A histidine flanked by small alanines lies on one helix of this bacterial phosphohydrolase, with acidic residues further along and a patch of isoleucines nearby. A nanobody is modelled against this surface. All structures and all shifts in binding described here come from computation, not experiment.

Target: MTLFLTALKFAAVKHCNQRRKDRKATPYINHPIEVADILWQIGGVRDMVTIVGALLHDTLEDTDTTPAEIHNRFGAEVLALVQEVTDDKSLPKRERKRLQIEHAPHNSARAKQVKLGDKISNVHDLIHSPPHDWSWKRRQEYLDWAEQVVAGLRGANPALEAHYDALSAETKEALAAKSE

Starting nanobody: EVQLVESGGGLVQPGGSLRLSCAASGVISNIEATGWFRQAPGKGREFVATHVYVSSGGRTNYADSVKGRFTISRDNAGNSVYLQMNSLRAEDTAVYYCLFLERRGDNPLDVYNYWGQGTQVTVSS

Folding the sequences together gives this model.
């Protein structure tokens, strides 16, 4: 419990001035909370390193957080997990997306579960909280890419995988109907 | 409180067949997916098959290791799911668990999972 609350407070501070790209510009901290909740409620994940990693998964990528901060506050296992799920921002976006597909089968079981929760949250958002400037075609392209990443994440968490499959199929049908 | 009960496991020779059943003890009114997963001694729980309910025909997915040999199906009238296992191999030996995902309410992330207690399948010459 203490480690969870410490991580939540840390992430809330680090993301405090960031907003999501939806029409309401909701606080960014809502995303890592949703990912952790998906892992907990749907995935049955109780491993604290994995739950804390979900709360922190965008801190290295999207804030001024350093690896030393994560190591000193949360330990080497949490740092390793957050680093495993952080893209190399020195690369172009197209290359980062391709590398997520290539790396997915080689990720640790912990990293695969964080990434599954992240993809579930993002696929849910394509219909329920879409980025305000994304076309239906761009949302369809995201879903197609996410499917390729998730193909490499199989085996890590049965309930998350089954939920992703149901959600992805529903989302694909909804996007096809809207594109008319 | 809904419980899932697996049955149909047992000892079988290589090349044999088994049919697993999974029945809910109560009503699960909004099933988004069902599935079968297995756990061999000393290993994690491994995906076997799923059936998702997001279209009128549904959609099935299978692990590569079981494609063409295993078939997931359901009872049209009830909360039962089946796994037909043909051409069984020693590596199919495991405890097999069924999974039901129930969507509660309008939020697609408001999902409850139900797991069975497992049924042993042993493939031995």
């Amino acid at each position: 419990m203490t480690l969870f609350l410490t991580a939540l407070k840390f992430a809330a501070v680090k993301h405090c001035n960031q907003r999501r790209k939806d029409r309401k510009a909701t606080p960014y901290i809502n995303h890592p909370i949703e990912v952790a909740d998906i892992l907990w409620q749907i995935g049955g994940v109780r491993d604290m390193v994995t739950i804390v990693g979900a709360l922190l998964h965008d801190t290295l990528e999207d804030t001024d957080t350093t690896p030393a901060e994560i190591h000193n506050r949360f330990g080497a296992e949490v740092l390793a997990l957050v680093q495993e799920v952080t893209d190399d921002k020195s690369l172009p976006k197209r290359e980062r997306k391709r590398l997520q597909i290539e790396h997915a089968p080689h990720n640790s079981a912990r990293a695969k579960q964080v990434k599954l929760g992240d993809k579930i949250s993002n696929v849910h958002d394509l219909i329920h909280s879409p980025p305000h400037d994304w076309s239906w075609k761009r949302r369809q392209e995201y879903l197609d890419w996410a499917e390729q990443v998730v193909a490499g994440l199989r085996g890590a968490n049965p309930a998350l995988e089954a939920h992703y499959d149901a959600l992805s199929a529903e989302t694909k049908e909804a996007l096809a109907a809207k594109s008319e | 409180e809904v419980q899932l009960v697996e049955s149909g496991g047992g000892l079988v020779q290589p090349g044999g067949s088994l049919r697993l059943s999974c029945a809910a003890s109560g009503v699960i009114s909004n099933i988004e997916a069902t599935g079968w997963f297995r756990q061999a001694p000393g290993k994690g729980r491994e995906f076997v098959a799923t059936h998702v309910y997001v279209s009128s025909g549904g959609r099935t997915n299978y692990a590569d290791s079981v494609k063409g040999r295993f078939t997931i199906s359901r009872d049209n009238a009830g909360n039962s799911v089946y796994l037909q296992m043909n051409s069984l191999r020693a590596e199919d030996t495991a405890v097999y668990y069924c999974l039901f995902l129930e969507r509660r309410g309008d939020n697609p992330l408001d999902v409850y999972n139900y797991w069975g207690q497992g049924t042993q399948v042993t493939v031995s010459s």

Each design alters the best design so far. Changed residues always belong to the nanobody, and the partners they touch to the target.

The first design combines p.Val52Ala and p.Arg103Tyr. Val52, in CDR2, rests on Asp165 and Ala166, while Arg103, in CDR3, forms a salt bridge with Glu170. The modelled interaction gets weaker. No reliable pose emerges, but lost packing and a lost charge pair are plausible causes.

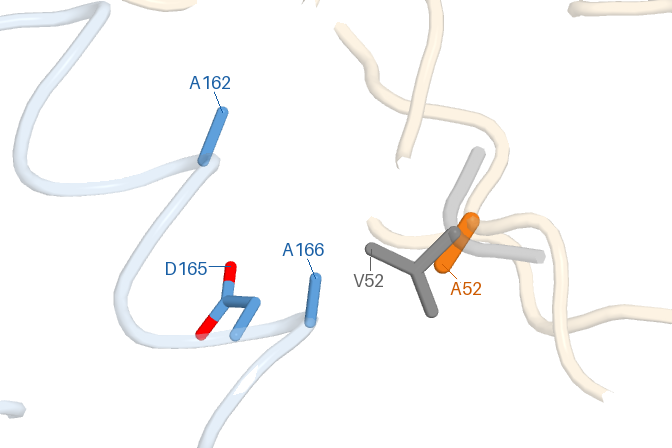
p.Val52Ala overlaid on the earlier pose, old side chain gray and new orange, with target Ala162, Asp165 and Ala166 in blue. Only one of the repeated predictions is pictured each time, with dashes for its possible hydrogen bonds; a bond that most other predictions lack is treated as absent in the text.

Next come p.Val52Leu, at the same helix contact, and p.Leu109Ile, where the CDR3 leucine touches Glu34, Ile38 and His124. The predicted effect is negative, and the placement uncertain. Both positions stay hydrophobic, so shape may matter.

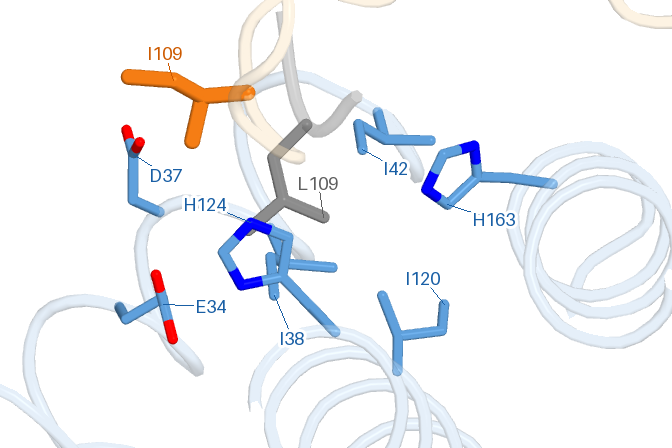
p.Leu109Ile overlaid on the earlier pose, near target Glu34, Ile38 and His124.

The pair p.Ser55Arg and p.Arg103Ile replaces a CDR2 serine that grazes Glu173 and the arginine paired with Glu170. It scores below the start. Its geometry is unresolved, though isoleucine cannot supply a salt bridge.

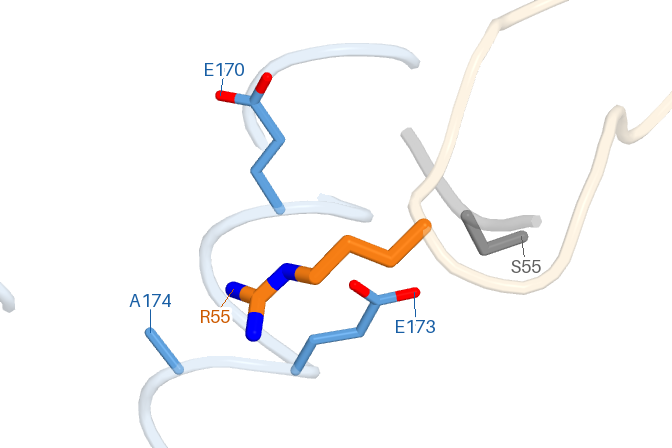
p.Ser55Arg overlaid on the earlier pose, near target Glu170 and Glu173.

Another design joins p.Arg103Tyr to p.Leu99Ile, whose CDR3 leucine skims Pro158, Ala159 and Ala162. This is predicted to be deleterious, with no dependable pose. Removal of Arg103 recurs in these losses, casting suspicion on the missing charge.

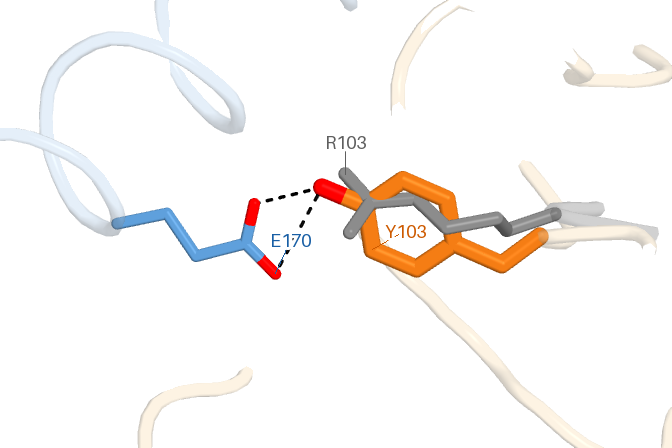
p.Arg103Tyr beside target Glu170.

With p.Val54Lys, p.Ser55Tyr and p.Val111Leu, the changes reach a CDR2 valine on Ala169 and Glu170, the serine near Glu173, and a CDR3 valine on Ile42. The design scores below the start, which is retained. All three side chains grow, but without a trustworthy structure crowding is only a guess.

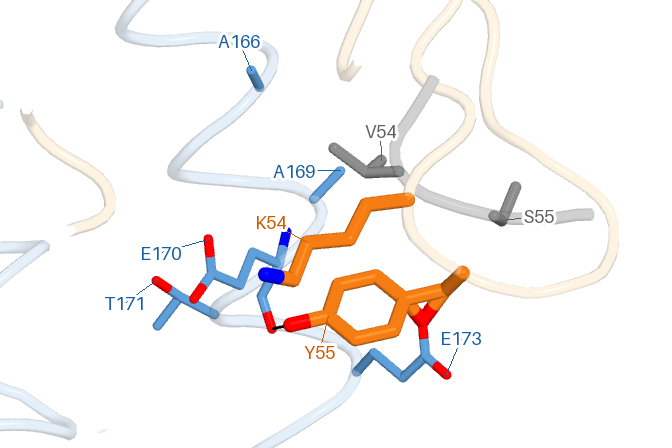
p.Val54Lys and p.Ser55Tyr near target Ala169, Glu170 and Glu173.

The next design carries p.Glu32Arg, p.Pro108Phe and p.Asn113Glu. Glu32, in CDR1, hydrogen-bonds to His163 and touches Ala166. In CDR3, Pro108 lies against His124 and His128, and Asn113 hydrogen-bonds to the Ile42 backbone. The modelled interaction gets much stronger, and all three changes are carried forward.

Arg32 keeps the glutamate's contacts and adds a salt bridge to Glu170. Phe108 settles against Glu34, Ile38, Ile120 and His124, while Glu113 gives up the backbone bond. Elsewhere, the backbone of nanobody Ser55 gains a hydrogen bond to Glu173, and nanobody Leu109 leaves Glu34 and His124. A positive charge facing the acidic helix and a ring covering the isoleucines are likely contributors, though neither is isolated.

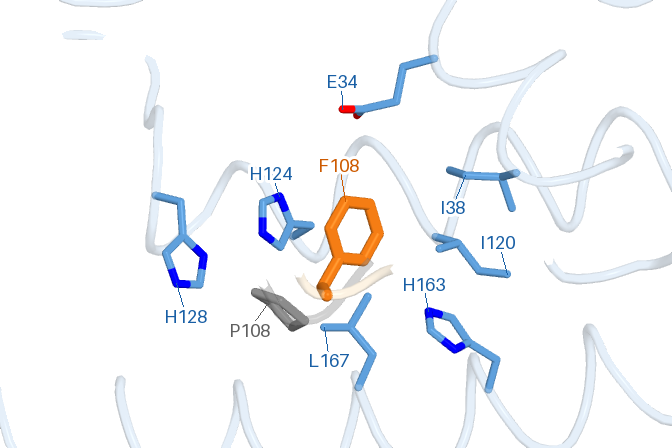
p.Pro108Phe among target Glu34, Ile38, Ile120 and His124.

In CDR2, p.Ser55Phe and p.Arg59Tyr follow. Ser55 now bonds to Glu173 through both backbone and side chain; Arg59 pairs with Glu147, touches Ala169 and lies near the like-charged Lys172. The result is predicted to be neutral, and neither change is kept. Phe55 retains only the backbone bond, and Tyr59 leans on Ala169 and Lys172. Relief of repulsion may offset the lost polar contacts.

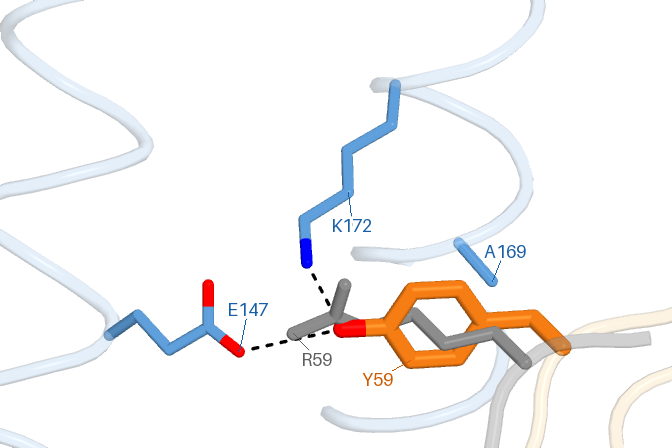
p.Arg59Tyr with target Glu147, Ala169 and Lys172.

The changes p.Arg32Met and p.Val54Ala replace the arginine spanning His163, Ala166 and Glu170 and the valine covering Ala169, Glu170 and Glu173. The predicted effect is strongly negative. Met32 reaches only Ala166 and Ala54 only Glu173, suggesting a combined cost in charge pairing, hydrogen bonding and packing.

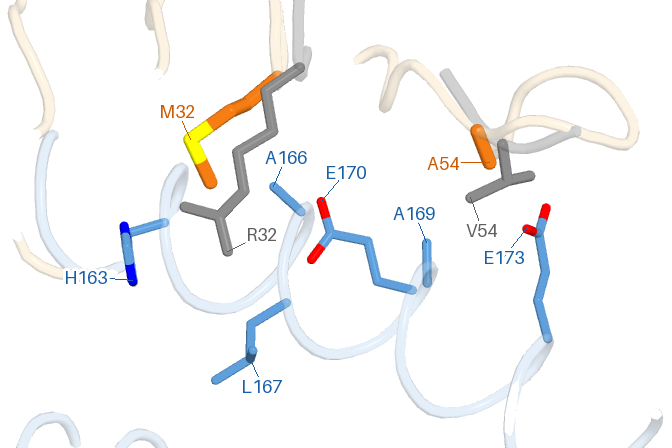
p.Arg32Met and p.Val54Ala with target His163, Ala166, Glu170 and Glu173.

Then p.Arg32Tyr and p.Phe108Arg alter that same arginine and the ring on Ile38 and Ile120. This scores far below the best design so far and cannot be placed reliably. Removing a salt bridge while bringing charge to a largely nonpolar patch could explain it.

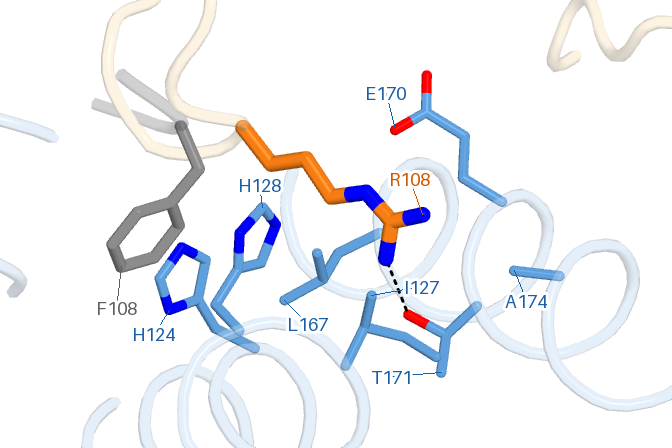
p.Phe108Arg with target His124, His128, Leu167 and Glu170.

In p.Val54Lys with p.Arg59Trp, both outgoing residues touch Ala169, and the arginine also pairs with Glu147. The modelled interaction gets much weaker. Lys54 forms a salt bridge with Glu173 and Trp59 covers Asp165 and Ala169, but the Glu147 pairing disappears and nanobody Ser55 loses both bonds to Glu173. The new charge pair apparently cannot repay the disturbance.

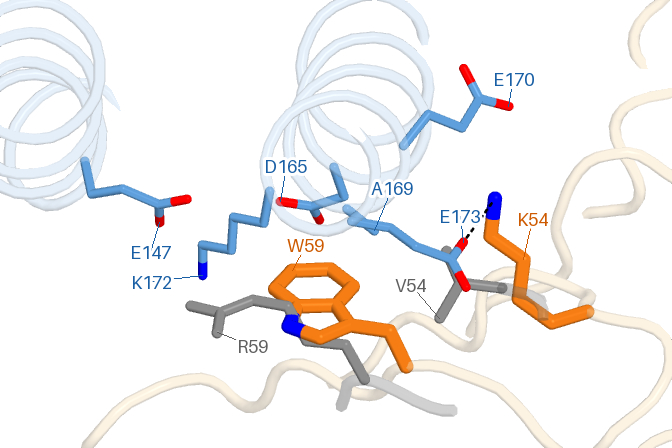
p.Arg59Trp and p.Val54Lys with target Glu147, Asp165, Ala169 and Glu173.

The following design has p.Ser56Arg and p.Leu101Tyr. Ser56, in CDR2, bonds to Glu173 through backbone and side chain, and Leu101, in CDR3, touches Ala162. The predicted effect is positive, and both changes are kept. Arg56 retains the backbone bond. Tyr101 lies against His163 and Ala166 and hydrogen-bonds to the histidine, while nanobody Arg32 relinquishes those partners but keeps its salt bridge. Tyrosine plausibly suits this spot by offering both a flat surface and a hydroxyl.

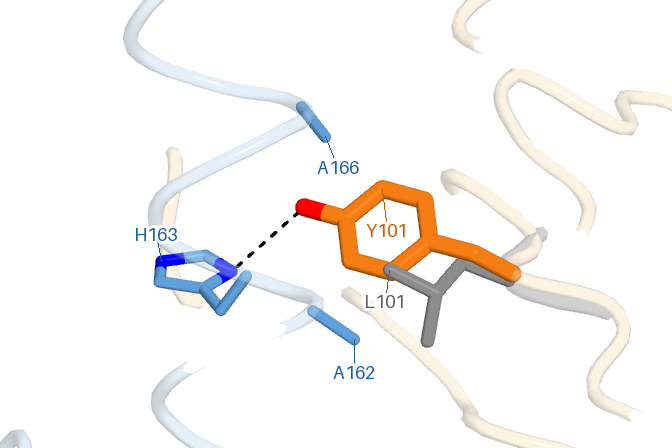
p.Leu101Tyr with target Ala162, His163 and Ala166.

Two threonines arrive with p.Val52Thr and p.Glu113Thr, replacing a valine on Asp165, Ala166 and Ala169 and a glutamate now against Ala159. The pair is predicted to be deleterious. Thr52 loses Ala166 and Thr113 scarcely reaches Ala159; a hydroxyl may be a poor substitute for valine's methyl among alanines.

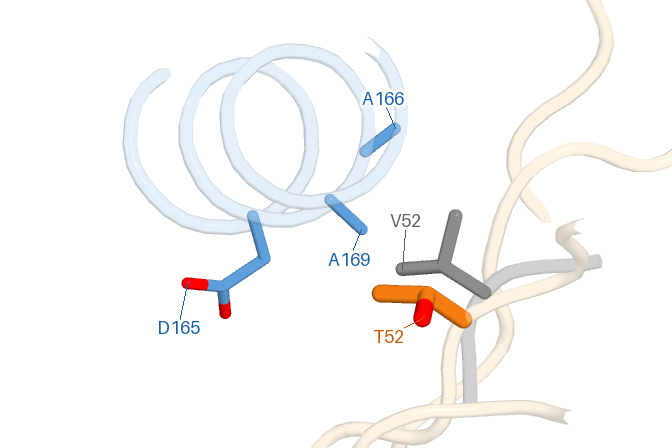
p.Val52Thr with target Asp165, Ala166 and Ala169.

The set p.Val52Ile, p.Leu99Pro and p.Tyr101Phe changes that valine, a leucine brushing Ala162, and the tyrosine bonded to His163. It scores far below the best design so far, without a credible pose. Phenylalanine lacks the bonding hydroxyl, and proline may distort the base of CDR3, but the causes cannot be separated.

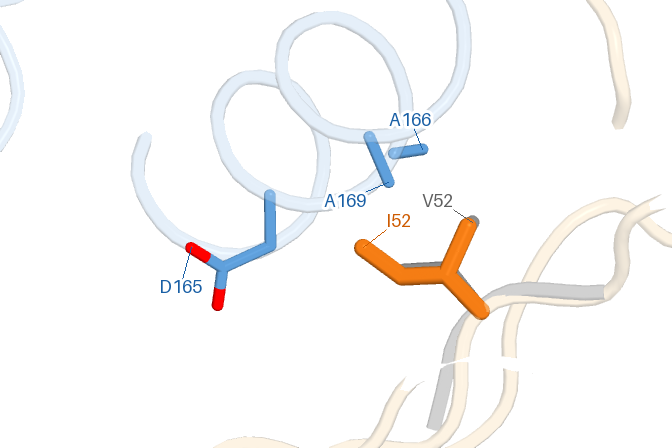
p.Val52Ile overlaid on the earlier pose, near target Asp165, Ala166 and Ala169.

Aromatics enter through p.Val52Trp and p.Glu113Tyr, at the contacts with Ala166 and Ala159 respectively. The predicted effect is strongly negative. The arrangement is uncertain, although tryptophan may be too large where valine sits close to the helix.

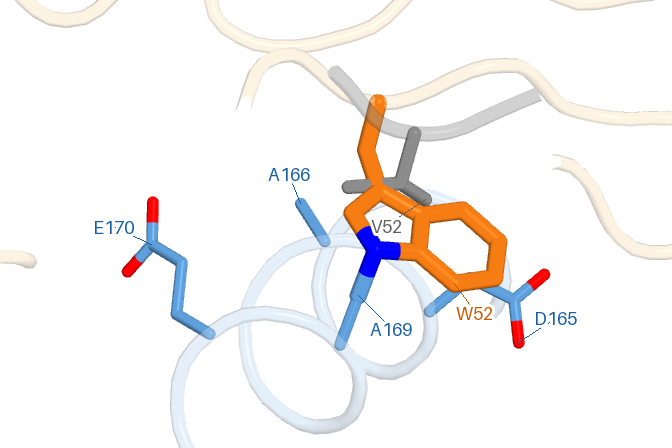
p.Val52Trp with target Asp165, Ala166, Ala169 and Glu170.

Next are p.Arg59Ile and p.Leu99Tyr. Arg59 now touches Ala169 and the like-charged Lys172, with no Glu147 salt bridge, while Leu99 hardly meets Ala162. The design is predicted to be beneficial, and both changes are kept. Ile59 rests on Ala169 and Tyr99 on Ala162, although some CDR2 contacts with Asp165 and Ala169 lapse. Less repulsion and fuller packing may both help, but earlier designs show that removing Arg59 does not guarantee a gain.

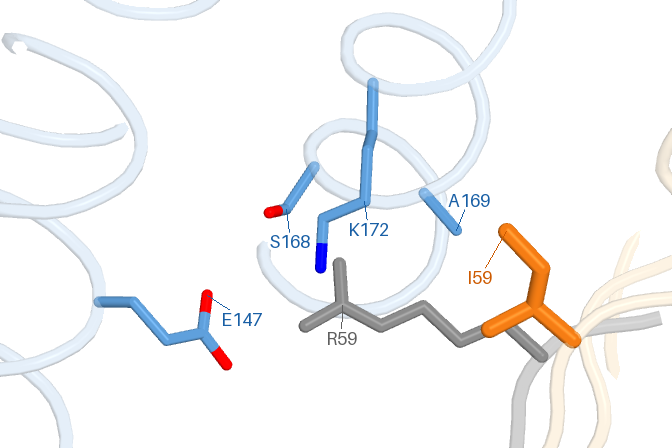
p.Arg59Ile with target Glu147, Ser168, Ala169 and Lys172.

The pair p.Tyr99Ser and p.Arg103Gln exchanges the ring on Ala162 and an arginine paired with Glu170. The modelled interaction gets much weaker, and no pose is well supported. Serine probably falls short of the helix, and glutamine has no charge to offer.

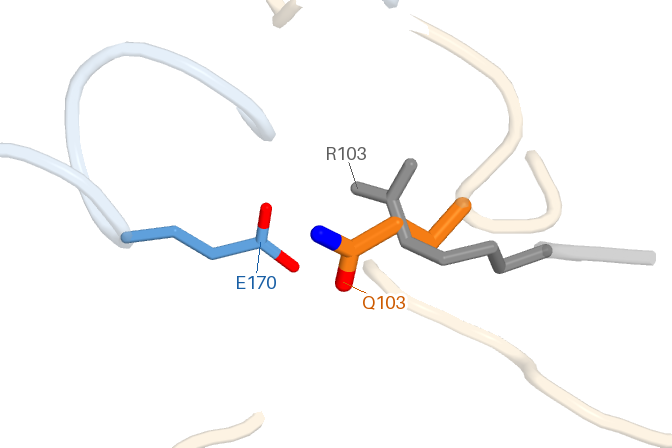
p.Arg103Gln overlaid on the earlier pose, beside target Glu170.

With p.Arg32Gly and p.Val54Ala, the changes fall on the other arginine paired with Glu170 and the valine against Glu170 and Glu173. This is predicted to be strongly deleterious. Its contacts cannot be read with confidence, but the result echoes the earlier loss at these two positions.

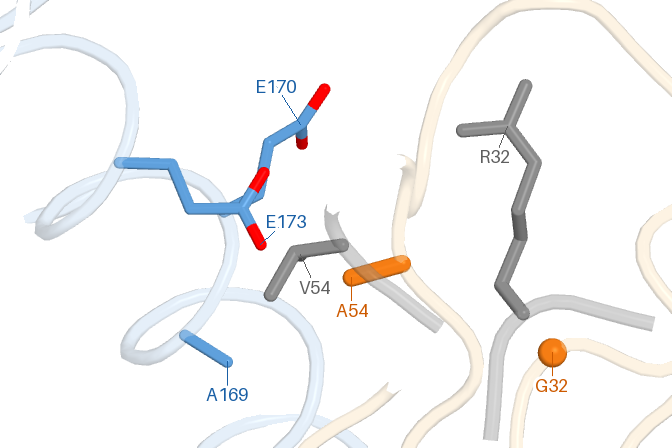
p.Val54Ala and p.Arg32Gly with target Ala169, Glu170 and Glu173.

The best design overall carries p.Glu32Arg, p.Ser56Arg, p.Arg59Ile, p.Leu99Tyr, p.Leu101Tyr, p.Pro108Phe and p.Asn113Glu. It scores far above the start in predicted binding, and its interface is modelled with confidence.

Final nanobody: EVQLVESGGGLVQPGGSLRLSCAASGVISNIRATGWFRQAPGKGREFVATHVYVSRGGITNYADSVKGRFTISRDNAGNSVYLQMNSLRAEDTAVYYCYFYERRGDNFLDVYEYWGQGTQVTVSS

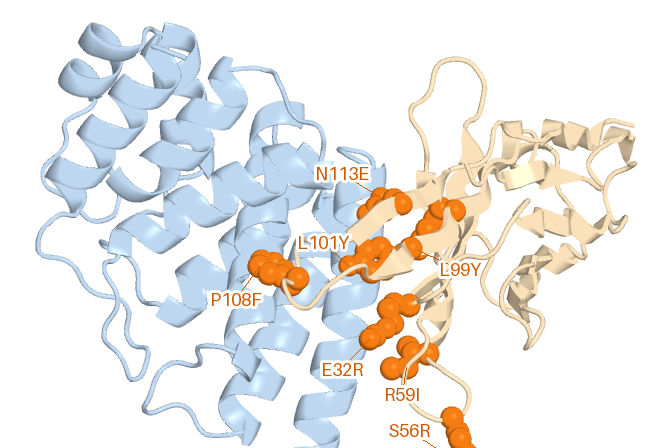
The final complex, target pale blue and nanobody pale orange, with side chains that differ from the start as orange spheres.

The predictions favor a binder that answers the target's acidic helix with well-placed charge and covers its alanines closely. On the nanobody, that means arginines at 32 and 103 facing target Glu170, a tyrosine at 101 bonding to target His163, and another at 99 over target Ala162. CDR2 does best with valines at 52 and 54, isoleucine at 59, and Ser55 free to bond to target Glu173. In CDR3, Phe108 and Leu109 supply hydrophobic cover around target Ile38, while framework Phe37, Arg45 and Trp115 surround target Pro158.

The predictions disfavor removing either arginine at target Glu170, altering the size or polarity of the two CDR2 valines, and putting charge at nanobody position 108. Because every design combines changes, these preferences are inferences, firmest at nanobody positions 32, 52, 54 and 103, where different replacements repeatedly point the same way.